# Side-chain swaps in an antibody against a UPF0235 protein

The target is the UPF0235 protein DMENIID0002_01370. Its binding site spreads across several strands and nearby loops, mixing hydrophobic side chains with polar and charged ones.

Target sequence: MQYMSKIFNYNPNKKLAIIALKVKANAKTNKIGEFVIINNQYHLKLSIKAVPKDGKANDAIVNFLSKEWKICKNNFEIILGHTNILKLLAIKNIELDYLNLHLKHYIHKIEV

Starting antibody Fv: VH: QITLKESGPTLVKPTQTLTLTCTFSGFSVDDEGVIISWIRQPPGKALEWLASIDGEDNKHYNPSLKSRLTVTKDTSKNQVVLTMTNMDPVDTATYYCARFTIPFDAYWGQGTLVTVSS VL: DIQMTQSPSSLSTSVGDRVTITCRASQDVSIGLAWYQQKPGKAPKLLIHDAGWLQSGVASRFSGSGSGTDFTFTISSLQPEDVATYFCQQLKSDPWTFGQGTKLEIK

Folding the sequences together gives this model.
């Protein structure tokens, strides 16, 4: 778990997480990939079947992650990059250890 | 080092078309998650976002000005160009180009004052 | 369009004082808000992103808080070099919109 504080932002007082995403829309399957470094920032790779039209891909991301992580859809919000393949995702009302239980599965050895 | 610099005319007559060029270094507009934006500031007033372009050629325009604006890029020259038609004295402002990233970071050019008068 | 309203429009206070500036959005912007410092003749400088995260290289006396529609920017102990105009910017939806600014001066 010692990598997690370097991979995404978390505010324990607000129980708020901010995770950067790299999204491939119009994919064959919905899939959560691994964390990758882009511009010295970690991004969680996602594949989403939905077409890359504004709204549809973003809604599909939230629906997919809500099911995968068992977090209420209303806790998710894309706050930047609505039409970009790179997106910033906020997760509200989330305990850090609960989120880490899910995200640890997407970590590979990261070159330092 | 990331830098951006605006260039173009400083005086434009009403009805003319303004063309501004943003020349930048230290990055490519085609780098993932980079967004180049044009933002203006009329004297003594709030900043106003005009247009944005990213490496996938996604373009976004302020809806109130969309019919007057065109943004394009030339990756080989490290340039982004804004064209604004039918200039009016109310369009007098300092025009900035800025680099935004996801996650959020922001680098601004120094700005160029464009005066619209007869 | 999401209107951003700052308060106060200007402020004059002393070195060492705590400074508080507020920004109100006409619609919920979640944490999609940034704070900038702009000195005369200079471009805006990013201080705070995502409502409360301090930009790298920015002094720890600057902070931000809030979510939704009500946001606060604070300088814990005013320094002479902090004389500037401060703006908020919402990043939630197009068009990105800015507060009208708060001009900060030292008595």

All structures and binding outcomes here come from computation rather than measurement. H: and L: mark the antibody's heavy and light chains, unprefixed residues belong to the target, and numbering is sequential along each chain.

Initially, CDR-H3 rests against Ala20, Leu80, Leu86 and Leu88, while CDR-H2 hydrogen-bonds to Thr83 and Asn84. The light chain covers Leu16, Ile18, Glu77 and Ile79. Each step is made from, and compared with, the best design so far, called the parent sequence.

## Step 1

Q: Swapping H:Ile102 to Leu and H:Pro103 to Glu leaves predicted binding about equal. True or false?

A: False; predicted binding is worse. In the parent sequence, H:Ile102 nestles against Leu80, Asn84, Leu86 and Lys87, and H:Pro103 against Ala20, Gln41 and Leu88. The variant cannot be placed reliably. A charge may suit this largely hydrophobic patch poorly, but either swap could be responsible.

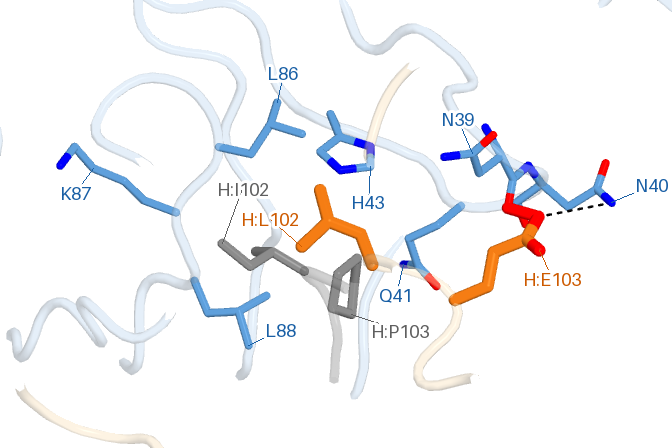
H:Ile102 to Leu and H:Pro103 to Glu near Gln41, Leu86 and Leu88, with old side chains gray, new ones orange and target residues blue. The close-ups each come from a single predicted structure, whose polar contacts are dashed; the description keeps to bonds found in a majority of the models.

## Step 2

Q: With H:Val29 to Leu and L:Ser93 to Lys, would you expect a stronger or weaker binder?

A: Weaker, by prediction. Neither original residue touches the target consistently, and the variant's pose is uncertain, so contacts don't explain the loss.

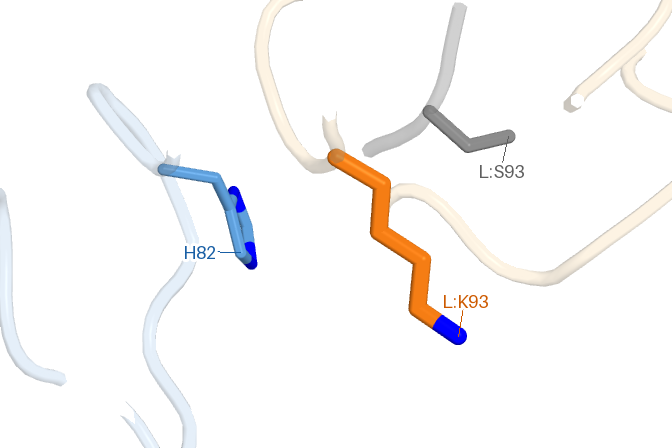
L:Ser93 to Lys, shown with His82.

## Step 3

Q: Would dropping the variant with H:Asn58 to Ser and L:Leu91 to Ile mean missing a better binder?

A: No, drop it; predicted binding declines. H:Asn58 hydrogen-bonds to the Thr83 backbone, while L:Leu91 only grazes Ile79 and Leu80. Serine may be too short to keep that bond, though there is no dependable pose to check.

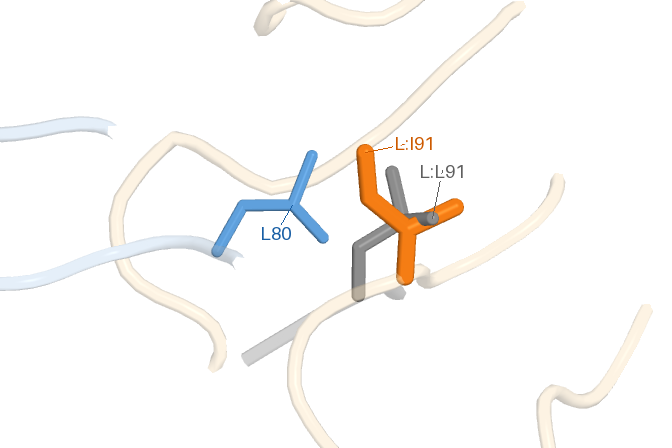
L:Leu91 to Ile beside Leu80.

## Step 4

Q: A variant with L:Asp50 to Leu and L:Gly52 to Glu roughly matches the parent sequence in predicted binding. True or false?

A: False; it is predicted to bind better, and both swaps carry forward. L:Leu50 leans on Leu88 where aspartate met Ile18, and L:Trp53 also loses touch with Ile18. L:Glu52 forms a salt bridge with Lys14, where glycine had no lasting contact. That charge pair plausibly helps, but this step cannot separate the two CDR-L2 swaps.

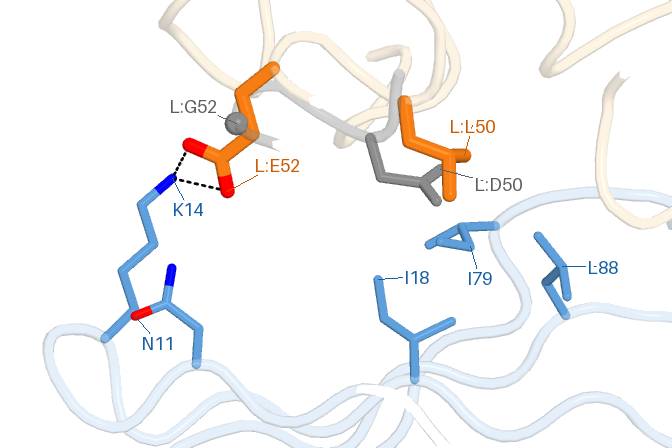
L:Asp50 to Leu and L:Gly52 to Glu, with Lys14, Ile18 and Leu88.

## Step 5

Q: Would H:His60 to Tyr plus L:Glu52 to Asn make a stronger or weaker binder?

A: Far weaker, as modelled. H:His60 only brushes Thr83 in the parent sequence, while L:Glu52 pairs with Lys14. Neutral asparagine cannot keep that salt bridge, and tyrosine may crowd Thr83. With no trustworthy pose, both explanations remain tentative.

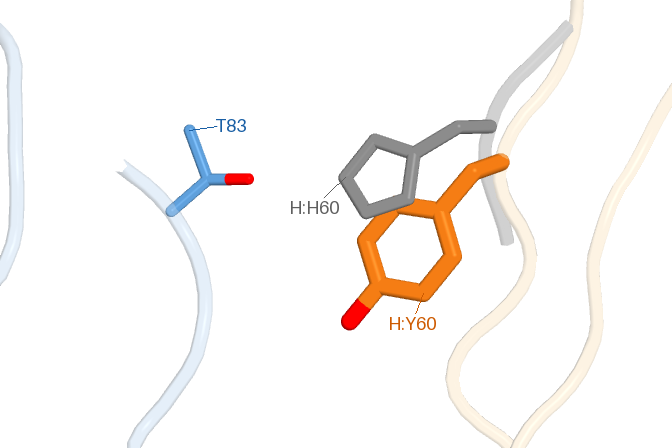
H:His60 to Tyr near Thr83, laid onto the parent sequence's pose.

## Step 6

Q: Suppose we leave H:Pro103 to Tyr off the panel. Do we miss a better binder?

A: No; computed binding falls. Tyrosine keeps proline's Leu88 contact and trades Gln41 for Ala20 and His43, while neighboring H:Ile102 loses Asn84. The large ring, or the loss of proline's rigidity, may shift CDR-H3.

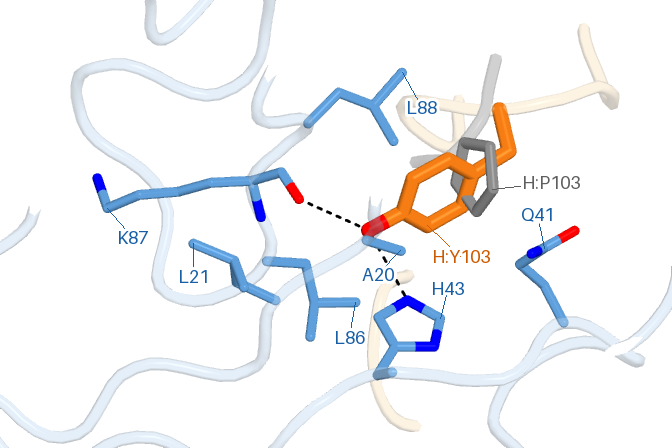
H:Pro103 to Tyr among Ala20, Gln41, His43 and Leu88.

## Step 7

Q: Predicted binding stays about level after H:Glu32 to Asp and H:Ile102 to Tyr. True or false?

A: False; the prediction is far worse. H:Glu32 normally forms a salt bridge with Lys22, touches Ile38 and bonds through its backbone to Asn39. Aspartate has less reach, and tyrosine may overfill the space H:Ile102 occupies by Leu80 and Leu86. No convincing pose emerges to test either idea.

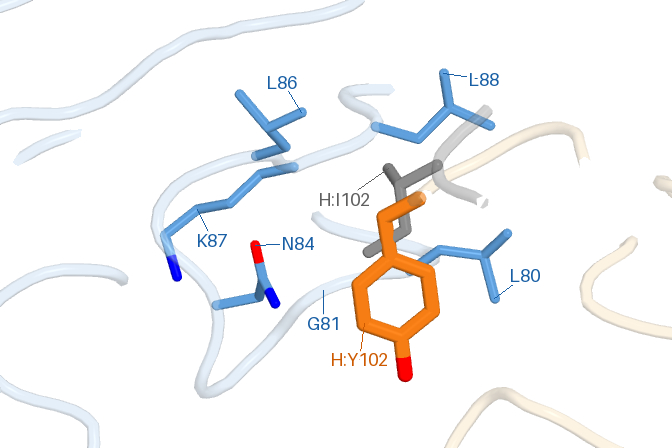
H:Ile102 to Tyr with Leu80, Asn84, Leu86 and Lys87.

## Step 8

Q: Make H:Gly55 to Asn and L:Ile31 to Val. Is the result stronger or weaker?

A: Stronger, by prediction, so both join the parent sequence. H:Asn55 hydrogen-bonds to Asn84, where glycine had no steady partner. L:Val31 meets Leu16 instead of Ile18 and Ile79. Elsewhere, H:Glu56 gains a hydrogen bond to the Ile85 backbone, and L:Glu52 settles against Asn11. A richer polar network around CDR-H2 may explain the gain, although neither swap is tested alone.

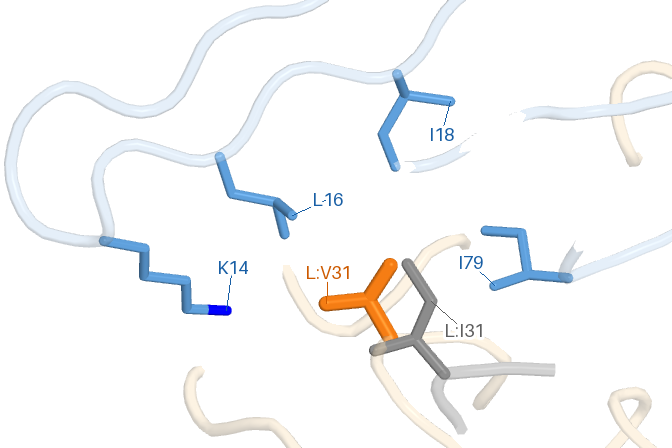
L:Ile31 to Val near Leu16, Ile18 and Ile79.

## Step 9

Q: Would skipping the pair H:Gly33 to Arg and H:Phe104 to Leu cost us a better binder?

A: No, skip it; predicted binding drops sharply. H:Gly33 skims Asn39, Asn84 and Leu86, and H:Phe104 rests on Leu80. The variant's placement is unresolved, but arginine may lack room, and leucine may cover Leu80 less well than the ring.

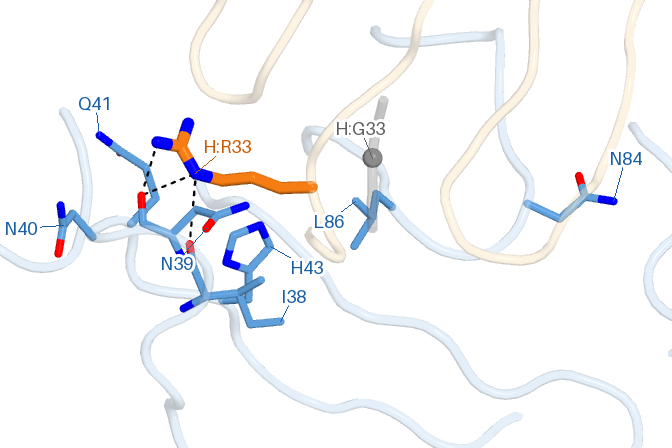
H:Gly33 to Arg with Asn39, Asn84 and Leu86.

## Step 10

Q: H:His60 to Asn with H:Pro103 to Leu makes little difference to predicted binding. True or false?

A: False; modelled binding is far worse. In the current parent sequence, H:His60 presses against Thr83 and hydrogen-bonds to it, whereas asparagine hardly reaches it. H:Leu103 keeps Gln41 and Leu88 but loses His43. H:Asn55, H:Glu56 and H:Asn58 also lose their hydrogen bonds, suggesting that CDR-H2 loosens as a whole.

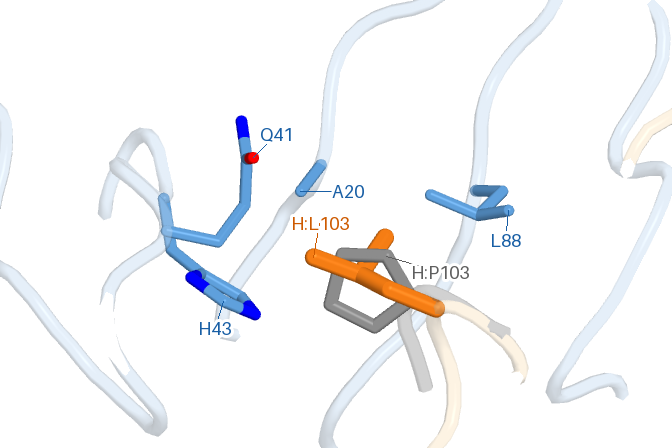
H:Pro103 to Leu beside Gln41, His43 and Leu88.

## Step 11

Q: Would you call H:Glu32 to Leu a stronger or weaker binder?

A: Neither; predicted binding is comparable, and the parent sequence stays. Leucine gives up the Lys22 salt bridge and the Asn39 hydrogen bond, keeps Ile38 and adds Leu86. L:Glu52 also slips off Asn11. New hydrophobic packing seems to offset the lost contacts.

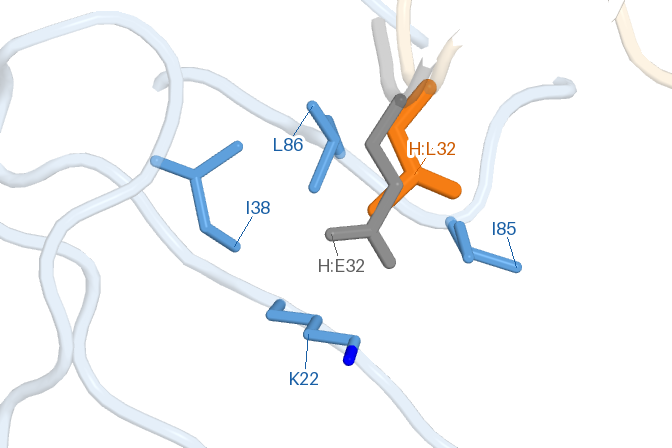
H:Glu32 to Leu with Lys22, Ile38 and Leu86.

## Step 12

Q: If we set aside L:Gly32 to Ala plus L:Lys92 to Phe, do we miss a better binder?

A: Yes; it is predicted to bind better, and both swaps are kept. L:Phe92 loses lysine's salt bridge with Glu77 but still lies against Glu77 and Ile79. L:Ala32 adds a faint touch on Ile79, and L:Asp28 no longer sits near the like-charged Glu77. Better nonpolar cover for Ile79 may outweigh the lost bridge, with either swap contributing.

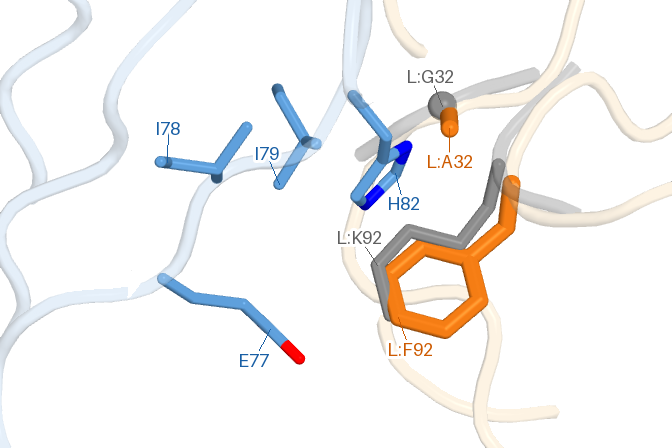
L:Lys92 to Phe and L:Gly32 to Ala near Glu77 and Ile79.

## Step 13

Q: H:Glu56 to Arg and H:Pro103 to Gln together leave predicted binding about the same. True or false?

A: False; it is predicted to weaken. Arginine loses glutamate's hydrogen bond to the Ile85 backbone and scarcely touches that residue. H:Gln103 retains Gln41 but loses His43 and Leu88. Hydrogen bonds from H:Asp54, H:Asn55 and H:His60 vanish too, so both loops probably fit less well.

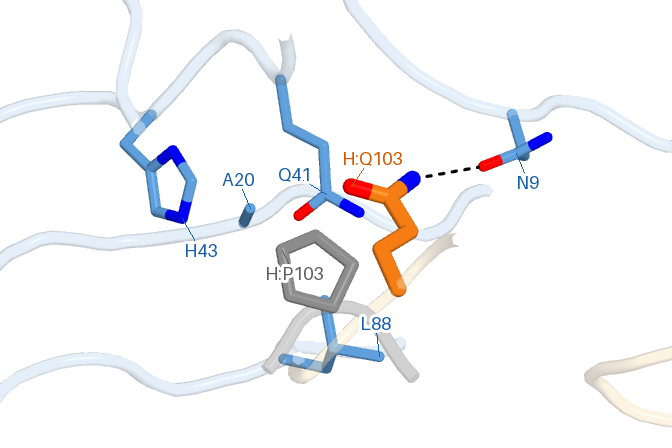
H:Pro103 to Gln with Gln41, His43 and Leu88.

## Step 14

Q: Does L:Leu50 to Asp give a stronger or weaker binder?

A: Stronger, as computed, so the starting residue returns to the parent sequence. Aspartate keeps Ile18 and releases Leu88. H:Ile102 gains Gly81 and L:Trp53 gains Tyr10, but L:Phe92 loses Glu77 and L:Asp28 again approaches that negative charge. These mixed changes offer no clear cause. The result does hint that L:Glu52 drove the gain in step 4, although the surrounding sequence has since changed.

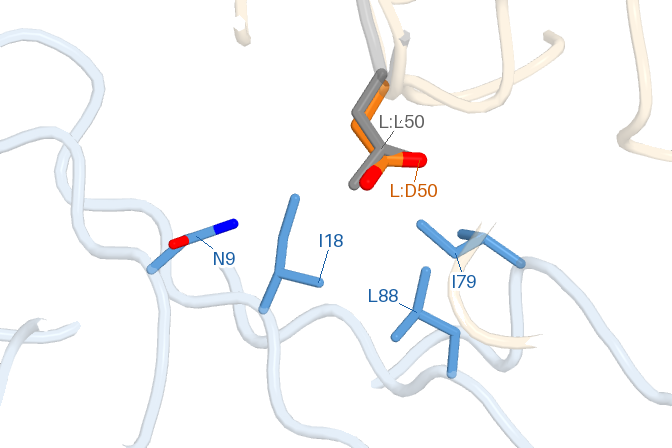
L:Leu50 to Asp near Ile18 and Leu88.

## Step 15

Q: Would omitting H:Pro103 to Ser with L:Glu52 to Tyr mean overlooking a better binder?

A: No; predicted binding is much weaker. Serine keeps Gln41 but loses Ala20 and Leu88. Tyrosine lies against Lys14 and Leu16, giving up glutamate's Lys14 salt bridge and Asn11 hydrogen bond. H:Glu56, H:His60 and H:Ile102 also shed contacts. L:Trp53 picks up Asn11, Leu16 and Ile18, apparently too little to compensate.

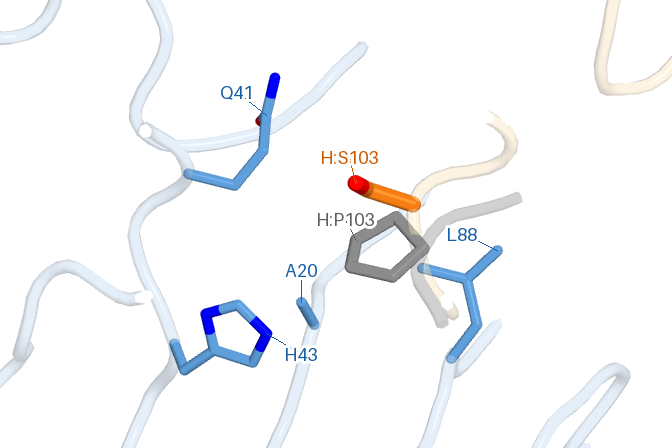
H:Pro103 to Ser among Ala20, Gln41 and Leu88.

## Step 16

Q: With H:Asp54 to Leu and L:Ala32 to Val, predicted binding roughly equals that of the parent sequence. True or false?

A: False; the prediction is far worse. H:Asp54 hydrogen-bonds to Asn84, which a leucine side chain cannot do. L:Ala32 just reaches Ile79, and valine might crowd that spot. The modelled complex is too uncertain to show which matters.

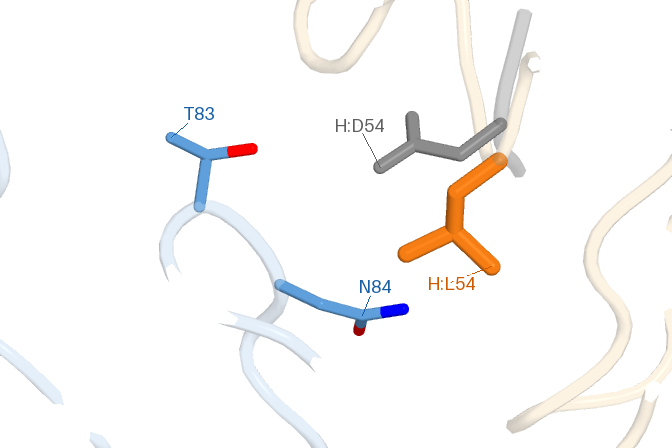
H:Asp54 to Leu beside Thr83 and Asn84.

## What the target wants

The best design comes from step 14 and is predicted to bind far better than the start, with a confidently modelled interface. It carries H:Gly55 to Asn, L:Ile31 to Val, L:Gly32 to Ala, L:Gly52 to Glu and L:Lys92 to Phe.

Final sequence: VH: QITLKESGPTLVKPTQTLTLTCTFSGFSVDDEGVIISWIRQPPGKALEWLASIDNEDNKHYNPSLKSRLTVTKDTSKNQVVLTMTNMDPVDTATYYCARFTIPFDAYWGQGTLVTVSS VL: DIQMTQSPSSLSTSVGDRVTITCRASQDVSVALAWYQQKPGKAPKLLIHDAEWLQSGVASRFSGSGSGTDFTFTISSLQPEDVATYFCQQLFSDPWTFGQGTKLEIK

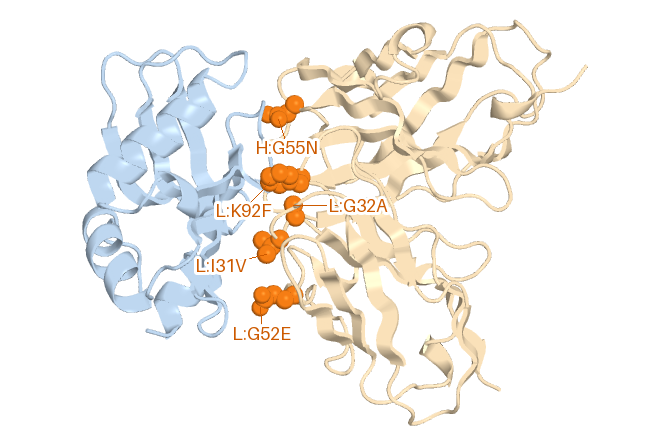
The final complex, with the target pale blue, the binder pale orange and side chains that differ from the start as orange spheres.

The predictions favor a hydrophobic CDR-H3, with H:Ile102, H:Pro103 and H:Phe104 covering Ala20, Leu80, Leu86 and Leu88. Every variant replacing the proline fares worse, though only tyrosine is tested alone.

Along the target loop from Thr83 to Ile85, they favor hydrogen-bonding side chains: H:Asp54, H:Asn55, H:Glu56, H:Asn58 and H:His60. On the light chain, they favor L:Glu52 facing Lys14, L:Asp50 over leucine, and nonpolar L:Val31, L:Ala32 and L:Phe92 near Leu16 and Ile79. The salt bridges to Lys22 and Glu77 appear replaceable by hydrophobic packing.

The predictions argue against bulky replacements for H:Gly33 or H:Ile102, stripping hydrogen bonds from CDR-H2, and removing the charge of L:Glu52. Most of these preferences rest on paired swaps, so each residue's share remains an inference.